Side-chain substitutions in a minibinder against a Lactobacillaceae N-acetyltransferase domain

The target was an N-acetyltransferase domain-containing protein from Lactobacillaceae, of which the sequence used may represent a single domain. Its site comprised β-strands bordered by helices and loops, with a mixture of nonpolar and charged side chains. All structures and outcomes reported here were computed from a structural model and, though plausible, have not been verified by experiment.

Target sequence: MIKLRQFKTEDLALFWETAYSDPQAEWTKWNGPYFKDVLPKKDDFINNIGPERFVNNMNRRVILYDGQIIGSVSAYFEDGQLKSWLEVGIVIYQQATWQQEIGTRALSMWLEILFEQYDNLPHIGLTTWSGNKAMIRVSEKLDLKLEGQIRQVRWWQGQYWDSMKYGILRNEMTPISPSGKIEL

Starting binder, 72 residues: GFIAHMDPLDRAIMAVYAMDDNGEFPESATDMFSEDQVAQIRAAVRKQKKADKDPAIRKELKALTKKLLAEN

The predicted pose of the binder on its target:
Amino acid sequence: MIKLRQFKTEDLALFWETAYSDPQAEWTKWNGPYFKDVLPKKDDFINNIGPERFVNNMNRRVILYDGQIIGSVSAYFEDGQLKSWLEVGIVIYQQATWQQEIGTRALSMWLEILFEQYDNLPHIGLTTWSGNKAMIRVSEKLDLKLEGQIRQVRWWQGQYWDSMKYGILRNEMTPISPSGKIEL
Amino acid sequence: GFIAHMDPLDRAIMAVYAMDDNGEFPESATDMFSEDQVAQIRAAVRKQKKADKDPAIRKELKALTKKLLAEN
């Protein structure tokens, strides 16, 4: 059973172990590896980053599968102070076999939560890169539209890759009936 | 392949907290800051190194970095 819930202080130690304890973890090779991210040290995460950016944050949820922490979802405004272009993040940290089915379901649930949470926004976006076929496939399974393909702007492993921007409109998620049921 | 796309501001914040004692600003953080902001952070890191981990100067570096991240 997949649950998305807000982070609690009690989650931080196990989440750090799951997500950030191995700097060579497989997921880092797919999270835009051309950024060459540094993962946080345990103390920095538990004492500073986690409390400041994770705990009690309505734009973040831990992904639980049968009570196990397996990933996280996030939301952020791509357009800064304009606050009209919400994008999602998602990471499934372990087990290659969880990626498509669990990832698709978790992202679907997150999109529904965000459209309810931001009832004034018509659009939610997702950015990935042409080398991440798993993210592309999940985006396609959820009927996200490819809204932009910025060609050859990511340098990695001796070649250029594309930045891929997907999006979905509110009315594409759940068609709004004229009936009063949905409007209530 | 893995489903992975993290919040870009997290990337920057994690890089700031991961700055080592040598004052190396992680390459992954440069995309989230202007040249002026990078210069301010590097200057503060050099000050921290010169002061050999003075708690007051560490607090100043952390506060400056949080301020700059909030501006982005």
């Amino acid at each position: 059973m997949i649950k998305l819930r807000q982070f609690k202080t009690e989650d931080l130690a196990l989440f750090w172990e799951t997500a950030y304890s191995d700097p060579q973890a497989e997921w880092t090779k797919w999270n835009g590896p051309y950024f060459k991210d540094v993962l946080p040290k345990k103390d920095d995460f538990i004492n500073n980053i986690g409390p400041e950016r994770f705990v009690n944050n309505m734009n973040r949820r831990v992904i639980l599968y049968d009570g196990q922490i397996i990933g996280s979802v996030s939301a952020y405004f791509e357009d800064g102070q304009l606050k009209s272009w919400l994008e999602v993040g998602i990471v499934i940290y372990q087990q290659a076999t969880w990626q498509q089915e669990i990832g698709t379901r978790a992202l679907s649930m997150w999109l529904e939560i965000l459209f309810e949470q931001y009832d004034n926004l018509p659009h939610i976006g997702l950015t990935t890169w042409s080398g991440n076929k798993a993210m592309i496939r999940v985006s396609e399974k959820l009927d996200l539209k490819l809204e932009g393909q910025i060609r050859q702007v990511r340098w990695w492993q001796g070649q250029y890759w594309d930045s891929m921007k997907y999006g979905i409109l509110r009315n594409e998620m759940t068609p709004i009936s004229p009936s009063g049921k949905i409007e209530l | 392949g893995f489903i992975a796309h993290m919040d870009p501001l997290d990337r920057a914040i994690m890089a700031v907290y991961a700055m080592d004692d040598n004052g190396e600003f992680p390459e992954s953080a440069t995309d989230m800051f202007s040249e002026d902001q990078v210069a301010q952070i590097r200057a503060a890191v050099r000050k921290q190194k010169k002061a050999d981990k003075d708690p007051a100067i560490r607090k100043e570096l952390k506060a400056l970095t949080k301020k700059l991240l909030a501006e982005n």

Initially, the binder's N-terminal loop made backbone hydrogen bonds with target I90 and I92, while its first helix lay against target R53, R60 and the segment from F35 to P40. Each candidate was made from, and compared with, the best design so far, termed the template.

1. F2→W + I3→D + A4→I + L9→E gave a poorer predicted binder. It could not be placed reliably on the target, so its contacts were unknown. In the template, binder I3 lay among target I90, M135 and V138, where a carboxylate would probably be costly to bury, although any of the substitutions could have contributed.

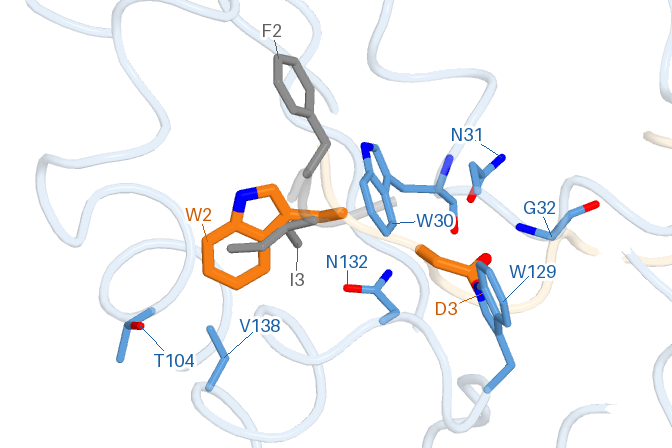
F2→W and I3→D near target W30, W129 and V138, with old side chains in gray, new ones in orange and target residues in blue. Throughout, dashed lines are the polar contacts of just the one model drawn; the text follows the consensus of the predictions, so the two can differ.

2. With G1→Y + H5→F + M6→N + D31→F, computed binding went down, and no dependable pose emerged. Binder H5 had hydrogen-bonded to target Y76 and the backbone of T127. A phenyl ring cannot make such bonds, which may account for part of the loss.

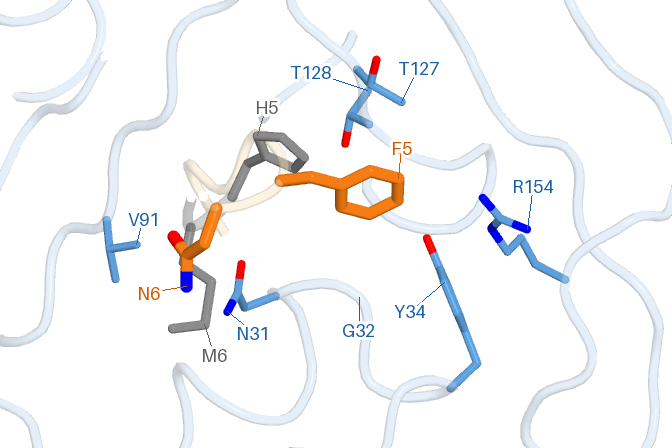
H5→F and M6→N with target N31, Y34, T127 and R154.

3. I3→F alone left computed binding about the same, and the template was kept. The pose nevertheless shifted. Binder I3 had occupied the pocket around target I90, G103 and M135, whereas F3 lay against target W30, N31 and G32. Binder F2 moved the opposite way, from target W30 to I92, W98 and G103, so the two changes may have offset each other.

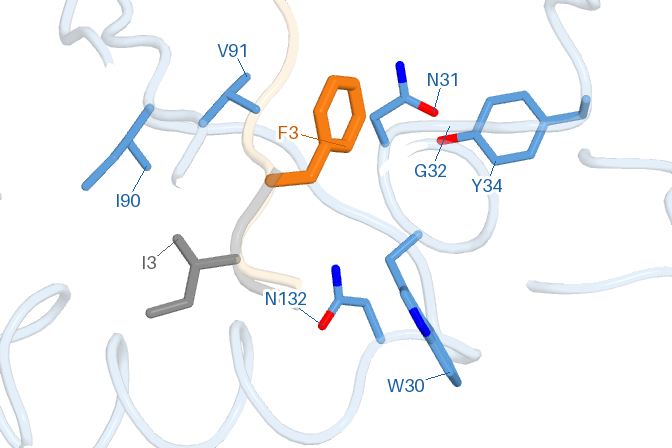
I3→F with target W30, N31, G32 and I90.

4. The modelled interaction got weaker with I3→F + A4→P + H5→E + M6→G. The candidate's position was too uncertain to assign contacts. Since I3→F had been tolerated alone, the loss presumably involved its companions; proline, for example, restricts the backbone and removes an amide hydrogen.

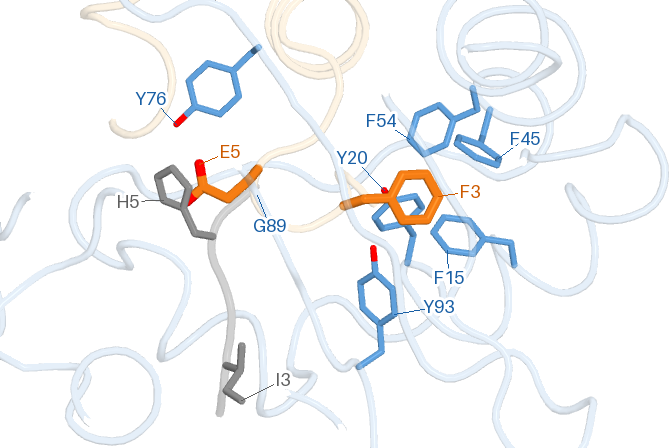
I3→F and H5→E, with the candidate laid onto the template's pose, near target Y20, F54 and Y76.

5. F2→Y + R11→K + M14→I + D31→W produced a far poorer predicted binder, with no trustworthy pose. In the template, binder F2 had touched target W27 and W30, binder R11 had paired with target D37, and binder M14 had reached target Y20 and P40. Disturbing all of these together may have been too much, despite the similar chemistry of their replacements.

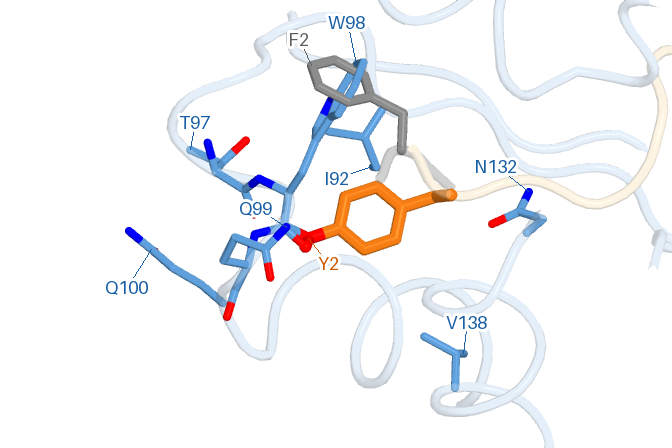
F2→Y with target I92, W98, Q99 and V138.

6. Computed binding fell with I3→S + D7→N + P8→Y + K66→R, and the binding geometry was left unresolved. Plausible costs included a small polar serine in place of the pocket-filling isoleucine, and removal of the charge through which binder D7 had formed salt bridges with target R53 and R60.

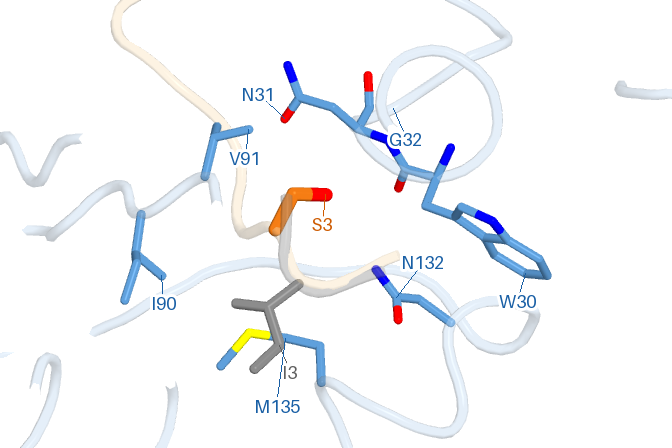
I3→S with target W30, N31, I90 and M135.

7. I13→W made the modelled interaction much stronger, and this candidate became the template. In the binder's first helix, I13 had touched only target R53, whereas the broad indole also reached target I49 and E52, probably covering more nonpolar surface. Binder S28 also gained a backbone hydrogen bond with target F35.

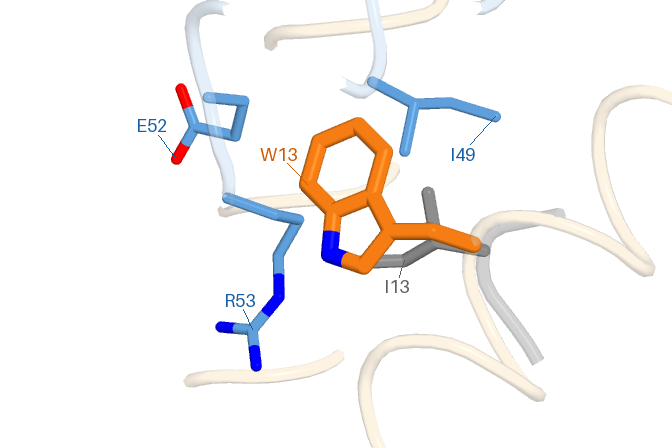
I13→W with target I49, E52 and R53.

8. I3→F + M6→G + D52→P + K62→H yielded a better predicted binder, and all four substitutions were carried forward. The pose shifted as in candidate 3, placing binder F3 against target W30, N31, G32 and W129, and binder F2 against target I92 and W98. Binder G6 lacked the backbone hydrogen bond that M6 had made to target N31. Farther along, the backbone of binder P52 bonded to target N48, and binder position 62 moved from target N48 to E52. No single substitution could be credited.

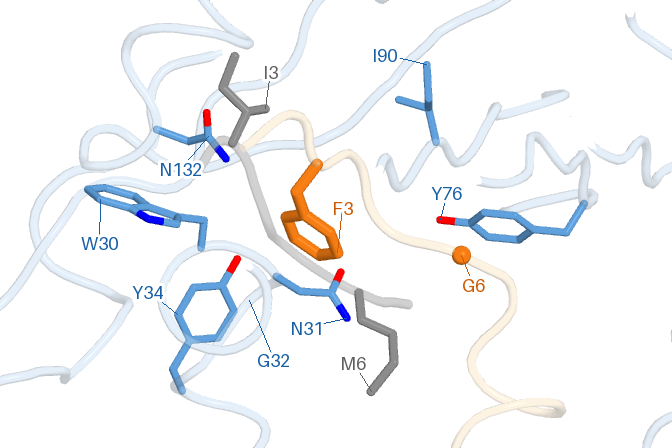
I3→F and M6→G, with the old binder laid onto the new pose, near target W30, N31, Y76 and I90.

9. Computed binding went down with F3→I + M14→F. The loop returned to its earlier arrangement, with binder I3 beside target M135 and V138, and binder G1 lost its hydrogen bond to target N132. Binder F14 reached target V38 but, unlike methionine, missed target F54. Either substitution could have been responsible.

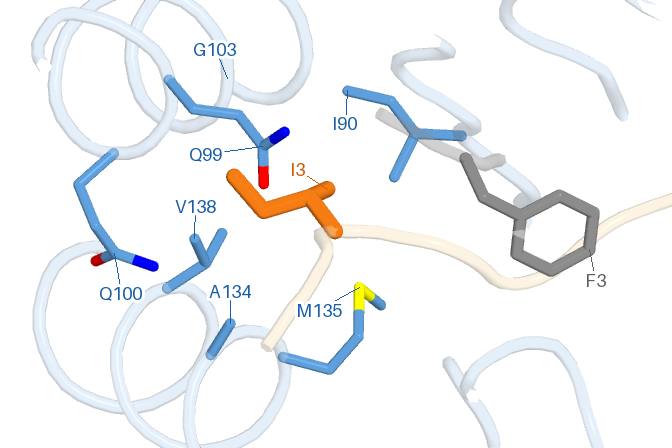
F3→I, with the old binder laid onto the new pose, near target I90, Q99, M135 and V138.

10. R11→V + P52→Y weakened the modelled interaction greatly. Binder R11 had lain along target F35 and D37, but the short valine reached only D37 and offered no complementary charge. Binder Y52 made no lasting contact, forfeiting the backbone bond to target N48, and the salt bridge from binder R58 to target E52 also disappeared. These losses probably acted together.

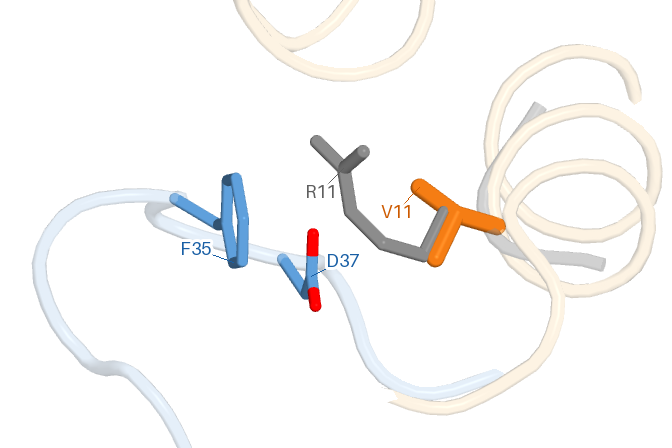
R11→V with target F35 and D37.

11. The candidate carrying H5→Y + L9→Q + R11→V + E27→V was a poorer predicted binder. Binder Y5 kept the backbone pairing with target T127 but lost the hydrogen bond to target Y34. Binder V11 again fell short of target F35, and binder V27 gave up the salt bridge to target K36. New hydrogen bonds, including one from binder Q9 to target R53, apparently did not compensate.

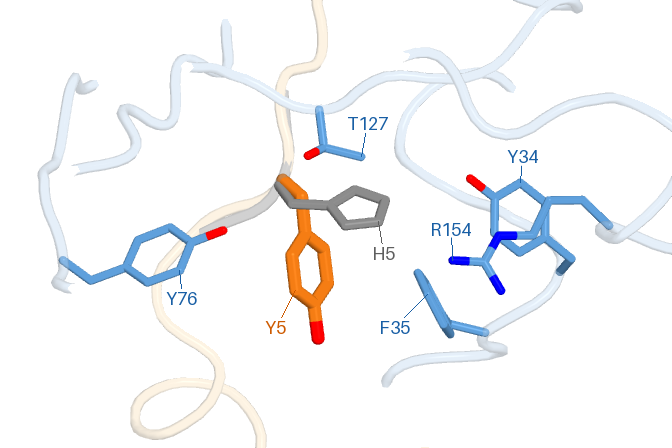
H5→Y with target Y34, F35, Y76 and T127.

12. With D10→M alone, computed binding dropped sharply. The aspartate, in the binder's first helix, had formed salt bridges with target R53 and R60, and methionine replaced these with packing against target I49, R53 and F54. Nonpolar contact thus seemed a poor substitute for a negative charge beside the two arginines.

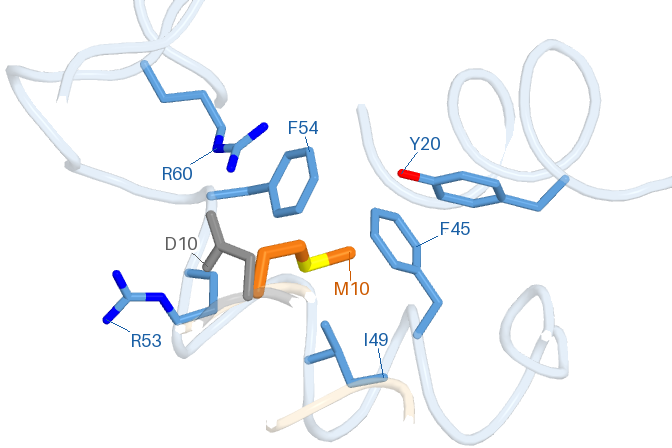
D10→M with target I49, R53, F54 and R60.

13. F2→L + M14→I + E27→N + S28→A left the modelled interaction essentially unchanged and was not adopted. Binder L2 stayed beside target A134, M135 and V138 but lost I92 and W98. Binder I14 exchanged target Y20 and F54 for V38, while binder N27 traded the salt bridge with target K36 for a hydrogen bond to D37. Binder S28 had only grazed the target, so alanine probably sacrificed little.

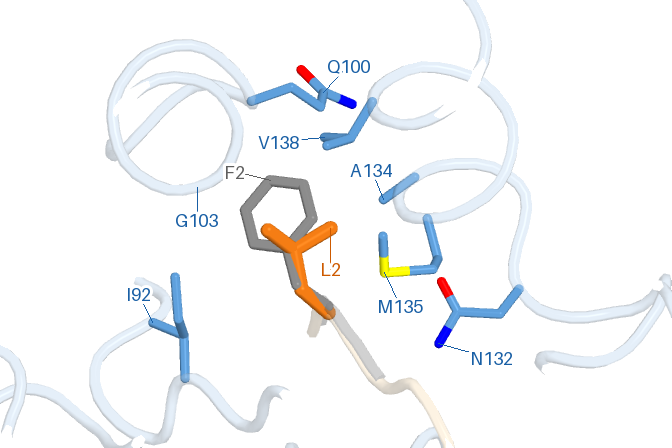
F2→L with target I92, G103, A134, M135 and V138.

14. A4→T + D7→L + P52→K + K53→D gave a much poorer predicted binder. Binder T4 added contacts with target G89 and M135, but binder L7 could not keep the salt bridge to target R53. Binder positions 52 and 53 also disengaged from target N48 and N47. As in candidate 10, loss of P52 accompanied a large decline, although its own share was not isolated.

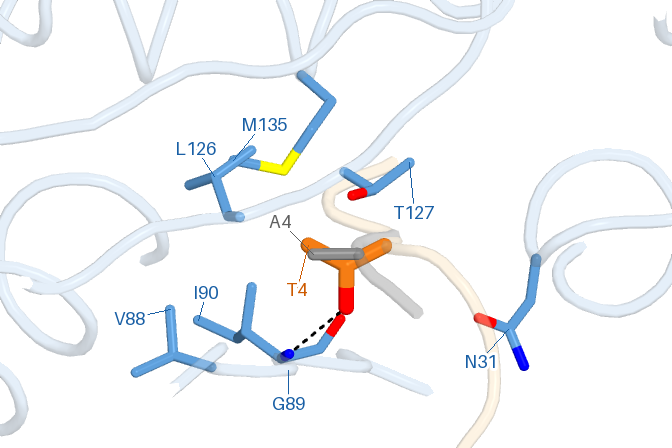
A4→T with target G89, I90, L126 and M135.

15. E27→D lowered computed binding. In the binder's second helix, aspartate retained the salt bridge to target K36 but no longer rested against that lysine, which suggested that glutamate's extra methylene mattered. Contacts also changed elsewhere, including those of binder R58 with target N47 and E52, so the cause may not have been purely local.

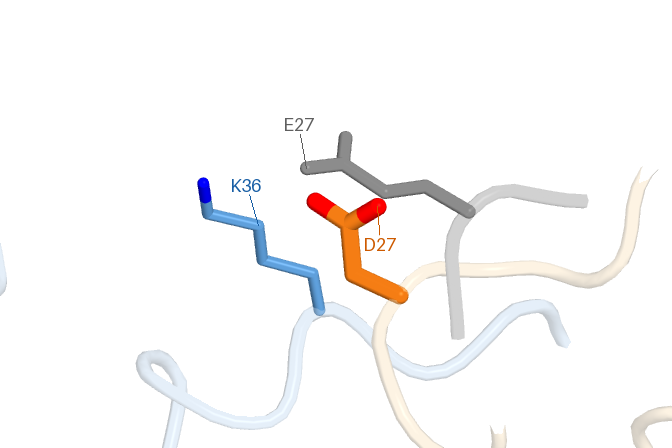
E27→D with target K36.

16. After F3→I + H5→D, the modelled interaction was far weaker. This time binder I3 stayed near target W30 and N31, though without reaching G32 or W129. Binder D5 preserved the histidine's contacts and added a salt bridge to target R154. The contacts did not readily explain so large a decline; partial burial of the carboxylate was one possibility.

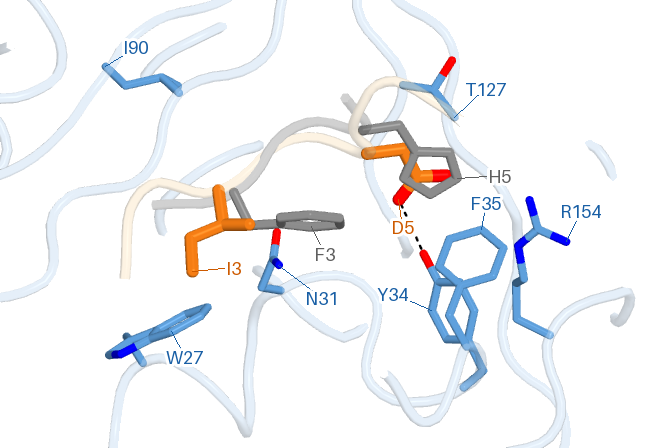
F3→I and H5→D with target W27, N31, Y34, T127 and R154.

17. With F2→L + W13→I, computed binding went up, and the candidate became the template. Binder L2 lost target W98 but remained in the pocket and gained a backbone hydrogen bond with target I92, while binder G1 gained one to target Q95. Binder I13 kept target R53 but lost E52. Leucine may have let the loop sit closer to the strand, although it had not made that bond in candidate 13, and the two substitutions were not separated here.

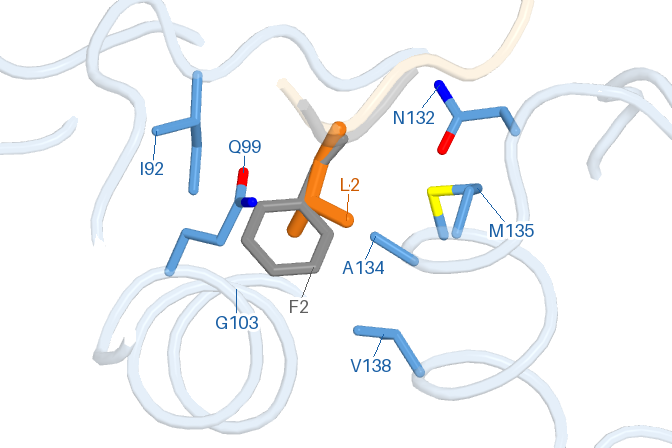
F2→L with target I92, Q99, G103, M135 and V138.

Candidate 17 was the best design overall and a far better predicted binder than the start, from which it differed by F2→L + I3→F + M6→G + D52→P + K62→H. Its interface was modelled with confidence.

Final sequence: GLFAHGDPLDRAIMAVYAMDDNGEFPESATDMFSEDQVAQIRAAVRKQKKAPKDPAIRKELHALTKKLLAEN

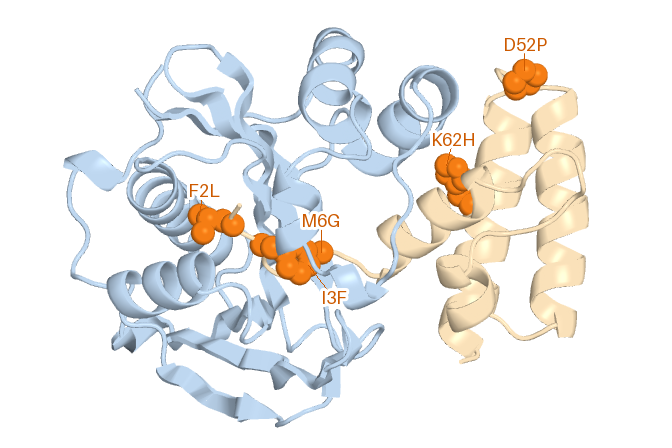
The final complex, with the target in pale blue, the binder in pale orange and side chains that differ from the start as orange spheres.

Taken together, the predictions favored an N-terminal loop whose backbone paired with target I90, I92 and T127. In the best arrangement, a nonpolar residue at binder position 2, here leucine, filled the pocket by target M135 and V138. Phenylalanine at position 3 lay against target N31, G32 and W129, and histidine at position 5 bonded to target Y34, with small residues on either side. Candidates with a polar residue at position 3, or without H5, all had weaker computed binding, though each carried other substitutions too.

In the helices, the clearest predicted preferences were for aspartate over methionine at binder position 10, facing target R53 and R60, and for glutamate over aspartate at position 27, facing target K36. Tryptophan at position 13 helped greatly in the starting pose but was dispensable later, alongside L2. Combined substitutions gave less direct support for binder D7 beside target R53, the long, cationic binder R11 along target F35 and D37, and binder P52 beside target N48. The predictions therefore argued against shortening the side chains at positions 11 and 27, against replacing P52 and, above all, against putting nonpolar residues in place of the aspartates that faced the target's arginines.